Shaping a minibinder against a bacterial dehydratase

A phenylalanine on a strand of the target, beta-hydroxyacyl-ACP dehydratase from an Elusimicrobiota bacterium, offered both its ring and its backbone to a 76-residue minibinder. All structures and binding effects described here were inferred by computation, not observed.

Target sequence: MALKPEDIPVQELLPHRWPAIMIDALLEACPERGVAAKTFRRQDYGLDGDAVCESALVECVAQTTAAFFGYNCRSKPGGSGLGFLAGLSSFSFSRRARVNEPLVIEAQVIRALGPMFIVKGRVLAGQESVAEGEIKIYLQNEKV

Starting binder: GAKIFELGDSEYEATVKPSSSGKPIIEADEFLDVKESLRKKGIDATLYLAKSFQKLIKEARKQPNFVLIIRKIKKN

A model of the two together, with the target as the first chain:
Amino acid sequence: MALKPEDIPVQELLPHRWPAIMIDALLEACPERGVAAKTFRRQDYGLDGDAVCESALVECVAQTTAAFFGYNCRSKPGGSGLGFLAGLSSFSFSRRARVNEPLVIEAQVIRALGPMFIVKGRVLAGQESVAEGEIKIYLQNEKV
Amino acid sequence: GAKIFELGDSEYEATVKPSSSGKPIIEADEFLDVKESLRKKGIDATLYLAKSFQKLIKEARKQPNFVLIIRKIKKN
Repeated sequence: MALKPEDIPVQELLPHRWPAIMIDALLEACPERGVAAKTFRRQDYGLDGDAVCESALVECVAQTTAAFFGYNCRSKPGGSGLGFLAGLSSFSFSRRARVNEPLVIEAQVIRALGPMFIVKGRVLAGQESVAEGEIKIYLQNEKV
Repeated sequence: GAKIFELGDSEYEATVKPSSSGKPIIEADEFLDVKESLRKKGIDATLYLAKSFQKLIKEARKQPNFVLIIRKIKKN
């Protein structure tokens, strides 16, 4: 019997811990798509004054991807959802996200090449898209 | 300008250009080997890369509506 994504603490889906963890909750998970929530607070890493650094938003997309993979493959040994941001393509930023601004992160796999995935990402503040682009994610399964 | 720097055991080049779209854009590639190098040194790759990119973005923001391009150097 599977729990809903939002009922699972993100620490059970990702190996990242504070201050490296960059999502608050996984809201939705499908085999190739996930939706996460993040609100940056003053103590969080990735801030530039009251603004969120652009690379922190890209990391949100990467961790959303790793989290929904972890949700879909919960029986994996060790840290689930172990993903590494291997690159990004044409990630653009319409404005800076702010501290205390609730964000929704959408991640959609558009191509899979073995352990390498091309993921289309979008970061929303309400109805407004503040960042979007594509990332390359390497999902590493640890083997003996 | 162009700036040469290291991530893990590899050299990278950061280039900053004006954006024709009027929005900041970031492009970066070839970080696969960086994670392995950092793991061998016991360094948290997420925080290391976050710190490195934050420095590059701070510098890039001196250019209004920057395009930041990060590429690996000395590929065979």

That residue was Phe93. The binder's third strand paired with the target's backbone from Leu88 to Phe93, its first helix lay by target Phe84, and its second helix ran from target Tyr45 to Glu54. Each mutant was built on the running best, initially this design.

Glu27Val with Gln54Leu was predicted to be neutral for binding. Val27 touched target Ser90 without the former hydrogen bond, and Leu54 stayed against target Cys53 but lost its bond to the target's Leu47 backbone. Neither bond appeared essential.

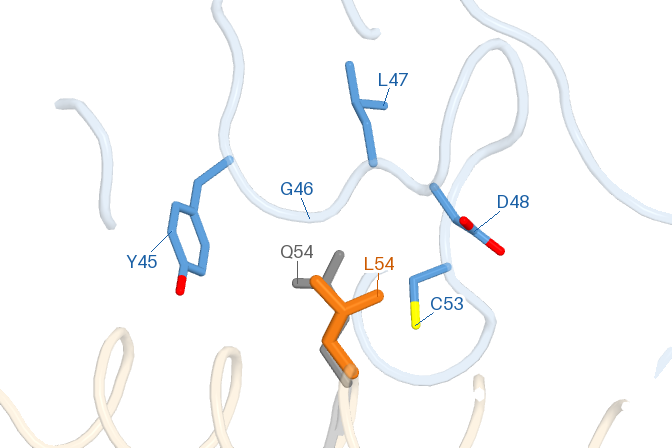
Gln54Leu near target Leu47 and Cys53, with the old side chain gray, the new one orange and target residues blue. Dashes in these pictures mark polar contacts in a single prediction; some don't hold up in repeat predictions, and the text doesn't count them.

The Thr46Gly, Gln54Ile mutant was expected to bind far less avidly than the running best. Thr46 had rested against target His16, Ala20 and Glu59, whereas glycine only grazed Glu59 and may have loosened the helix. Ile54, like the tolerated leucine, kept target Cys53, casting more suspicion on glycine.

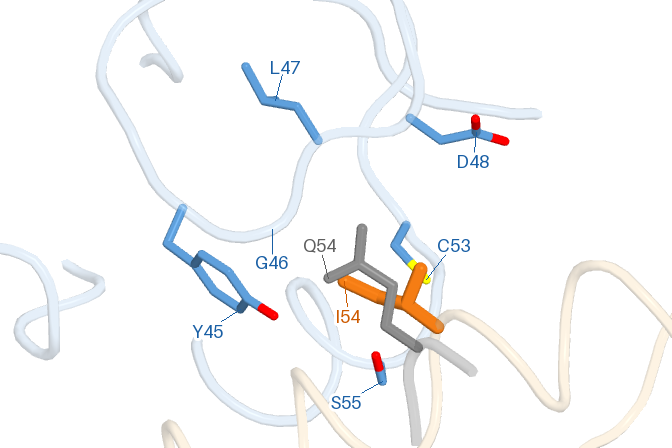
Gln54Ile beside target Leu47, Cys53 and Ser55.

Ile26Leu with Lys51Asn was a predicted upgrade and became the running best. Leu26 kept target Phe93, traded Leu88 for Glu54 and added a backbone hydrogen bond with Ser90. Asn51 hydrogen-bonded to target Tyr45, which lysine had scarcely reached. Either change could have secured the interface.

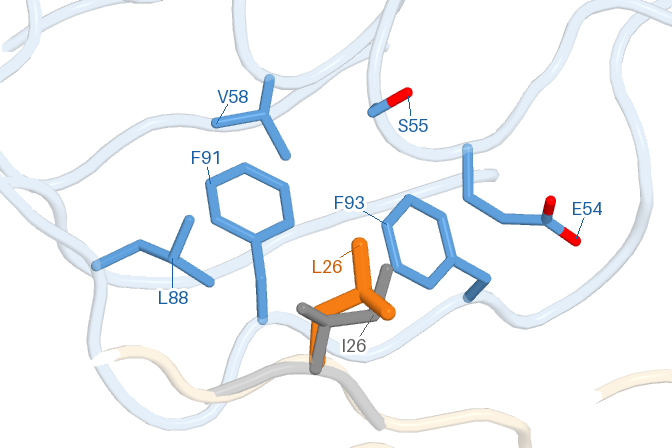
Ile26Leu among target Glu54, Leu88, Phe91 and Phe93.

Between the running best and the Phe53Asn, Gln54Arg mutant, the computed advantage lay heavily with the running best. Asn53 still met target Ser55 and Arg54 met target Cys53, but the bond to the target's Leu47 backbone disappeared. Losing the ring's nonpolar bulk plausibly contributed.

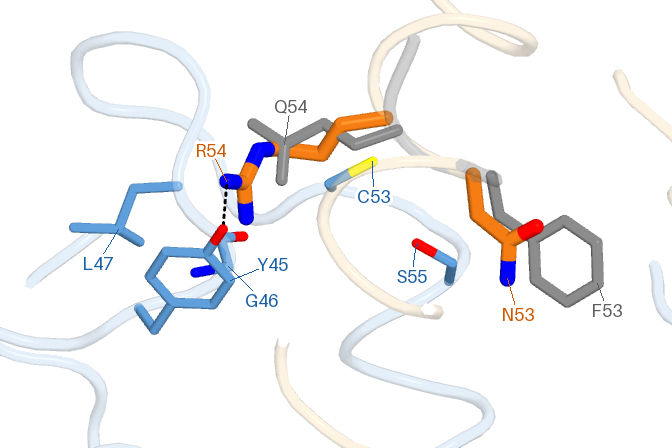
Phe53Asn and Gln54Arg beside target Leu47, Cys53 and Ser55.

Arg39Tyr with Thr46Lys was predicted to be detrimental. Neither residue at binder position 39 held a lasting contact. Lys46 retained target His16 but lost Ala20 and, despite their opposite charges, Glu59, suggesting that compact threonine fitted better.

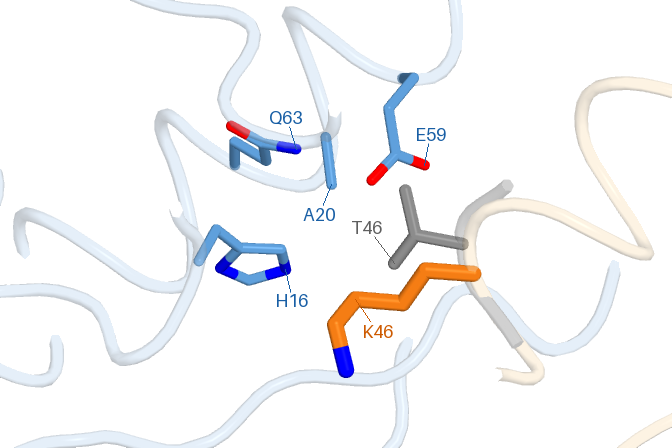
Thr46Lys near target His16, Ala20 and Glu59.

The Lys23Asn, Phe53Ser mutant was expected to bind much less avidly. Lys23 had touched target Ser94 and Phe53 had covered target Ser55. The mutant could not be placed reliably, leaving its contacts unknown, though a small polar residue had again replaced the ring.

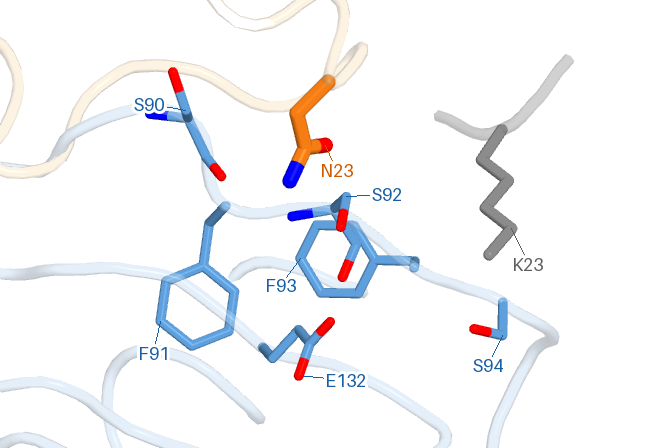
Lys23Asn near target Phe93 and Ser94, with the mutant laid onto the earlier design's pose.

Lys35Arg with Ala50Glu amounted to a neutral change in predicted binding. Arg35 kept target Phe84 but lost a hydrogen bond to the Leu85 backbone. Glu50 reached beyond target Tyr45 to Gly46, Ser55 and Ala56, hydrogen-bonding to the last two. There was evidently room, although the cost of burying a charge may have offset the gain.

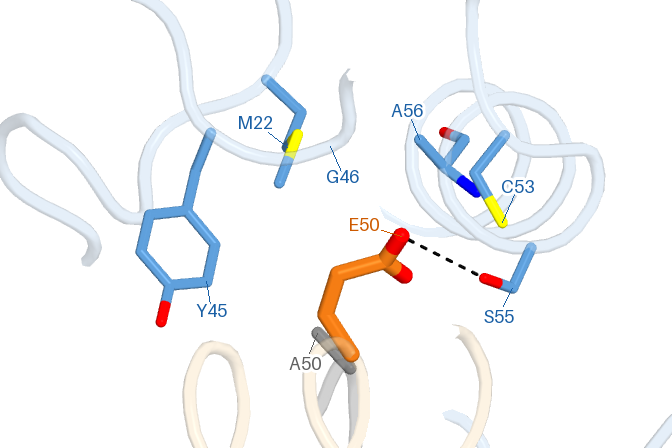
Ala50Glu among target Tyr45, Gly46, Ser55 and Ala56.

Of the running best and the Leu47Met, Asn51Gln mutant, the better predicted binder was the running best. Met47 preserved leucine's contacts with target Pro19, Ala20 and Tyr45, and Gln51 still bonded to Tyr45, now through a backbone contact. These similar contacts did not explain the decline.

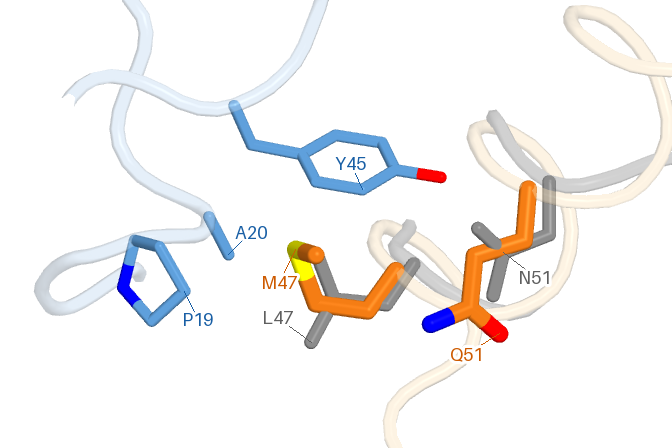
Leu47Met and Asn51Gln beside target Pro19, Ala20 and Tyr45.

Arg39Asp with Phe53Tyr was computed to be detrimental to binding. Asp39, like arginine, made no persistent contact, and Tyr53 remained against target Ser55. The salt bridge from binder Glu30 to target Lys136 vanished, but it had also vanished in a neutral mutant, so the cause remained unclear.

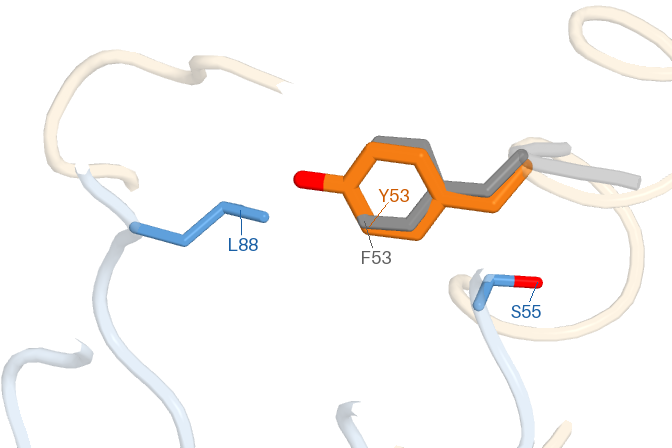
Phe53Tyr near target Ser55 and Leu88.

The Pro24Val, Lys35Ile mutant was expected to bind more avidly and was carried forward. Val24, well suited to a strand, preserved proline's contact and backbone bond with target Phe93 and added Glu54. Ile35 gave up the bond to target Leu85 but lay against Phe84 and Ala86, a nonpolar patch that plausibly suited it. Binder Arg39 now reached Phe84 too.

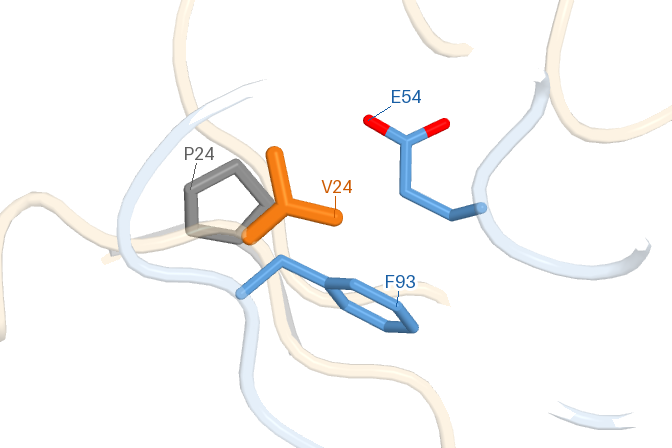
Pro24Val beside target Glu54 and Phe93.

Ala28Gln with Arg39Tyr was a predicted downgrade. Gln28 retained alanine's contact and backbone bond with target Leu88 and gained nothing. Tyr39 lost arginine's new contact with target Phe84, while binder Leu32 left target Met116, perhaps weakening the first helix's hold.

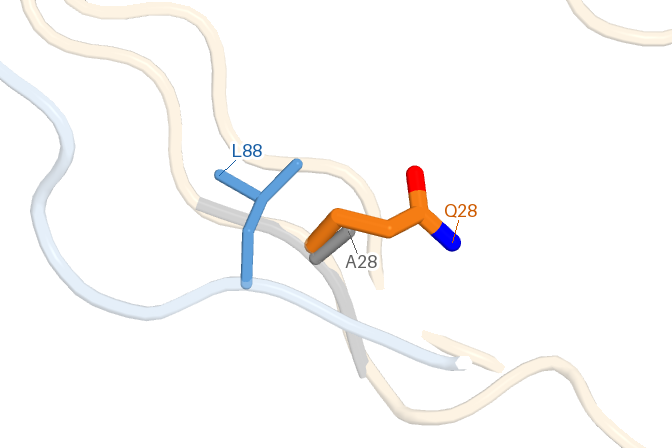
Ala28Gln beside target Leu88.

Against the Leu26Asn, Ile35Phe mutant, the running best was by far the better predicted binder. No dependable pose emerged. Asparagine would have put a polar amide where leucine met target Phe93, and phenylalanine might have crowded target Phe84 and Ala86.

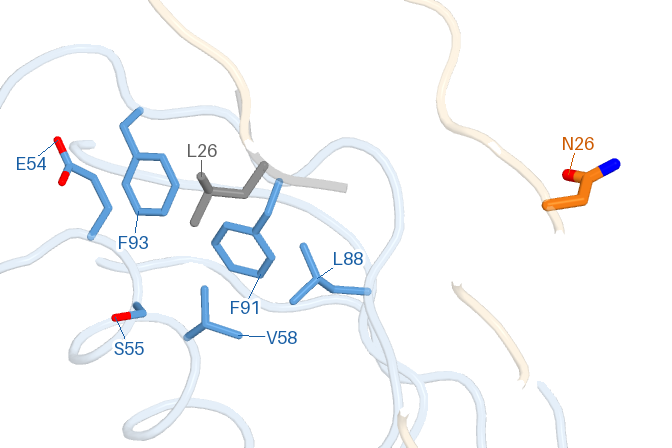
Leu26Asn near target Leu88, Phe91 and Phe93, with the mutant laid onto the earlier design's pose.

Lys23Leu with Leu26Tyr was predicted to be strongly detrimental. Leu23 kept target Ser94 but lost Phe93. Tyr26 also left Phe93, meeting target Ser55, Val58 and Leu88 instead, and its backbone bond with Ser90 disappeared. Binder Ile25 lost target Ser90 and Ser92, suggesting that the bulky ring disturbed the strand.

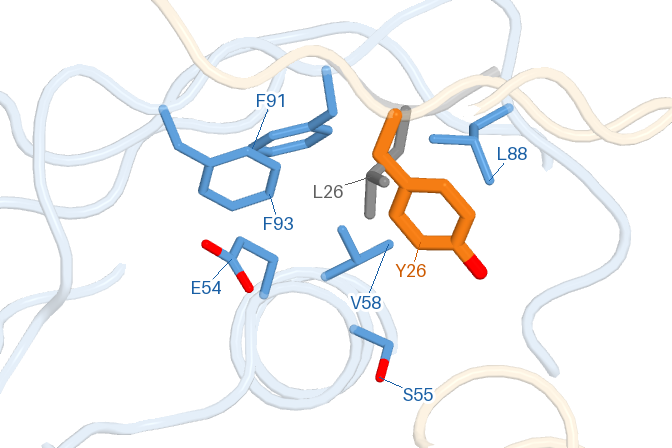
Leu26Tyr among target Ser55, Val58, Leu88 and Phe93.

The Lys23Met, Val24Ala mutant was expected to bind far less avidly. Both positions had touched target Phe93, and neither now held a stable contact. Even the backbone bond from binder position 24 was gone, as though this end of the strand had slipped.

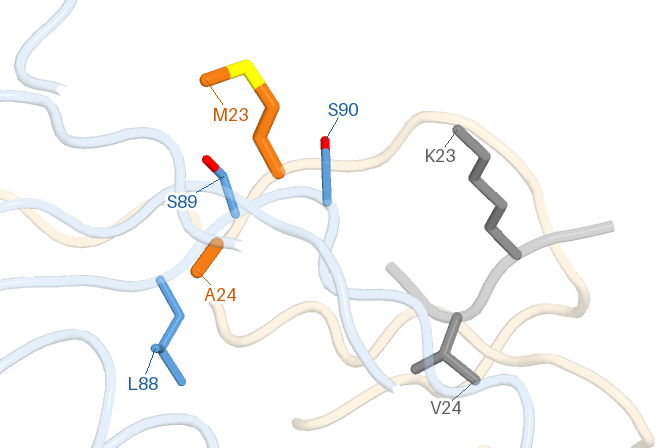
Lys23Met and Val24Ala with target Leu88, Ser89 and Ser90, the old binder laid onto the new pose.

Glu27Asp with Ala50Gly was a large predicted downgrade, with no trustworthy pose. Glu27 had hydrogen-bonded to target Ser90 and Ala50 had touched target Tyr45. Since valine had been tolerated at binder position 27, losing that bond seemed an insufficient explanation. Aspartate suits strands poorly and glycine destabilizes helices, so either could have contributed.

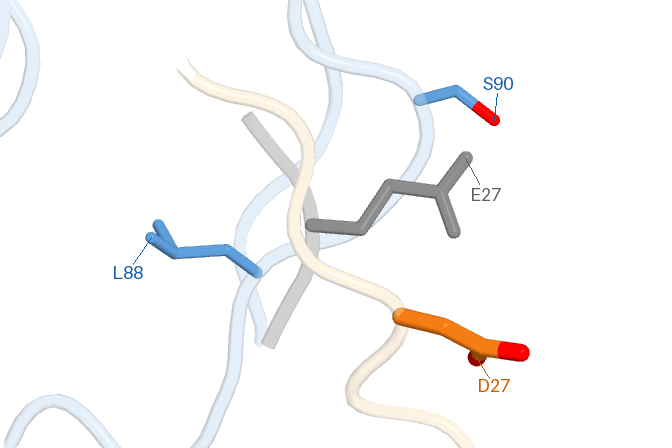
Glu27Asp near target Leu88 and Ser90.

Of the running best and the Leu26Met, Ala50Ile mutant, the better predicted binder was the mutant, which was kept. Met26 spanned target Leu88 and Phe93, though it lost Glu54 and the Ser90 backbone bond. Ile50 extended from target Tyr45 to Met22, Ala56 and Glu59 and made a backbone hydrogen bond with Ser55, filling space much as glutamate had, but without a charge. Binder Thr46 gained a hydrogen bond to target Glu59, while Asn51 lost its bond to target Tyr45.

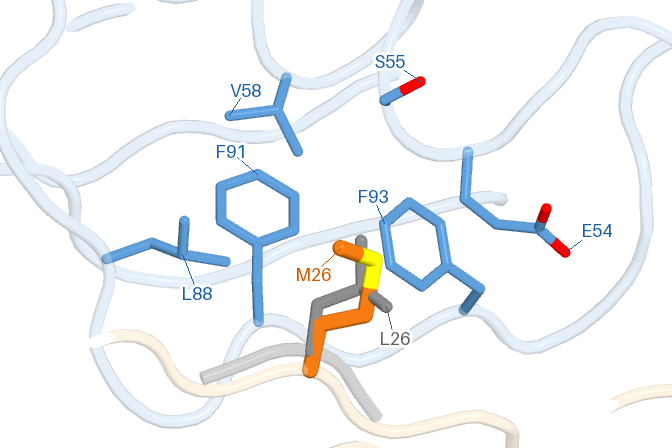
Leu26Met among target Glu54, Leu88, Phe91 and Phe93.

This mutant was the overall best, carrying Pro24Val, Ile26Met, Lys35Ile, Ala50Ile and Lys51Asn. It had a confidently modelled interface and was predicted to bind far better than the starting design.

Final binder: GAKIFELGDSEYEATVKPSSSGKVIMEADEFLDVIESLRKKGIDATLYLINSFQKLIKEARKQPNFVLIIRKIKKN

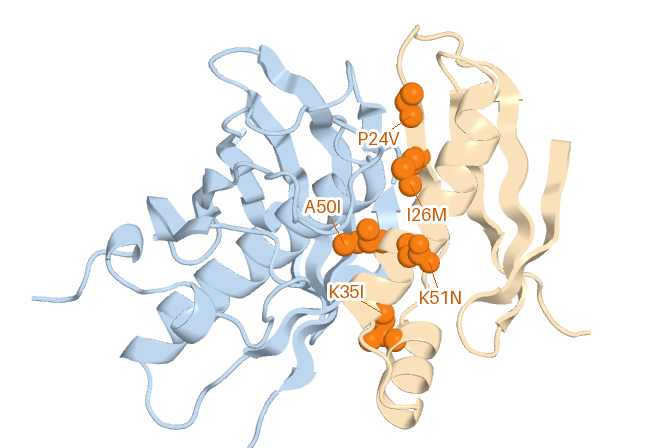
The final complex, with the target pale blue, the binder pale orange and side chains differing from the start as orange spheres.

Because swaps came in pairs, individual preferences remained inferences. The predictions favored a binder strand paired with the target from Leu88 to Phe93, with valine at binder position 24 and a flexible aliphatic residue at 26 against Phe93. They favored isoleucine at 35 beside target Phe84, compact threonine at 46 by target Glu59, and a branched hydrophobe at 50 between target Met22, Tyr45 and Ala56. Leu47, Asn51 and Phe53 completed the second helix's face, while positions 27 and 54 tolerated some nonpolar replacement. The predictions disfavored mutants with glycine in that helix, small polar residues at 53, asparagine or tyrosine at 26, or swaps at 23 and 24 that surrendered target Phe93.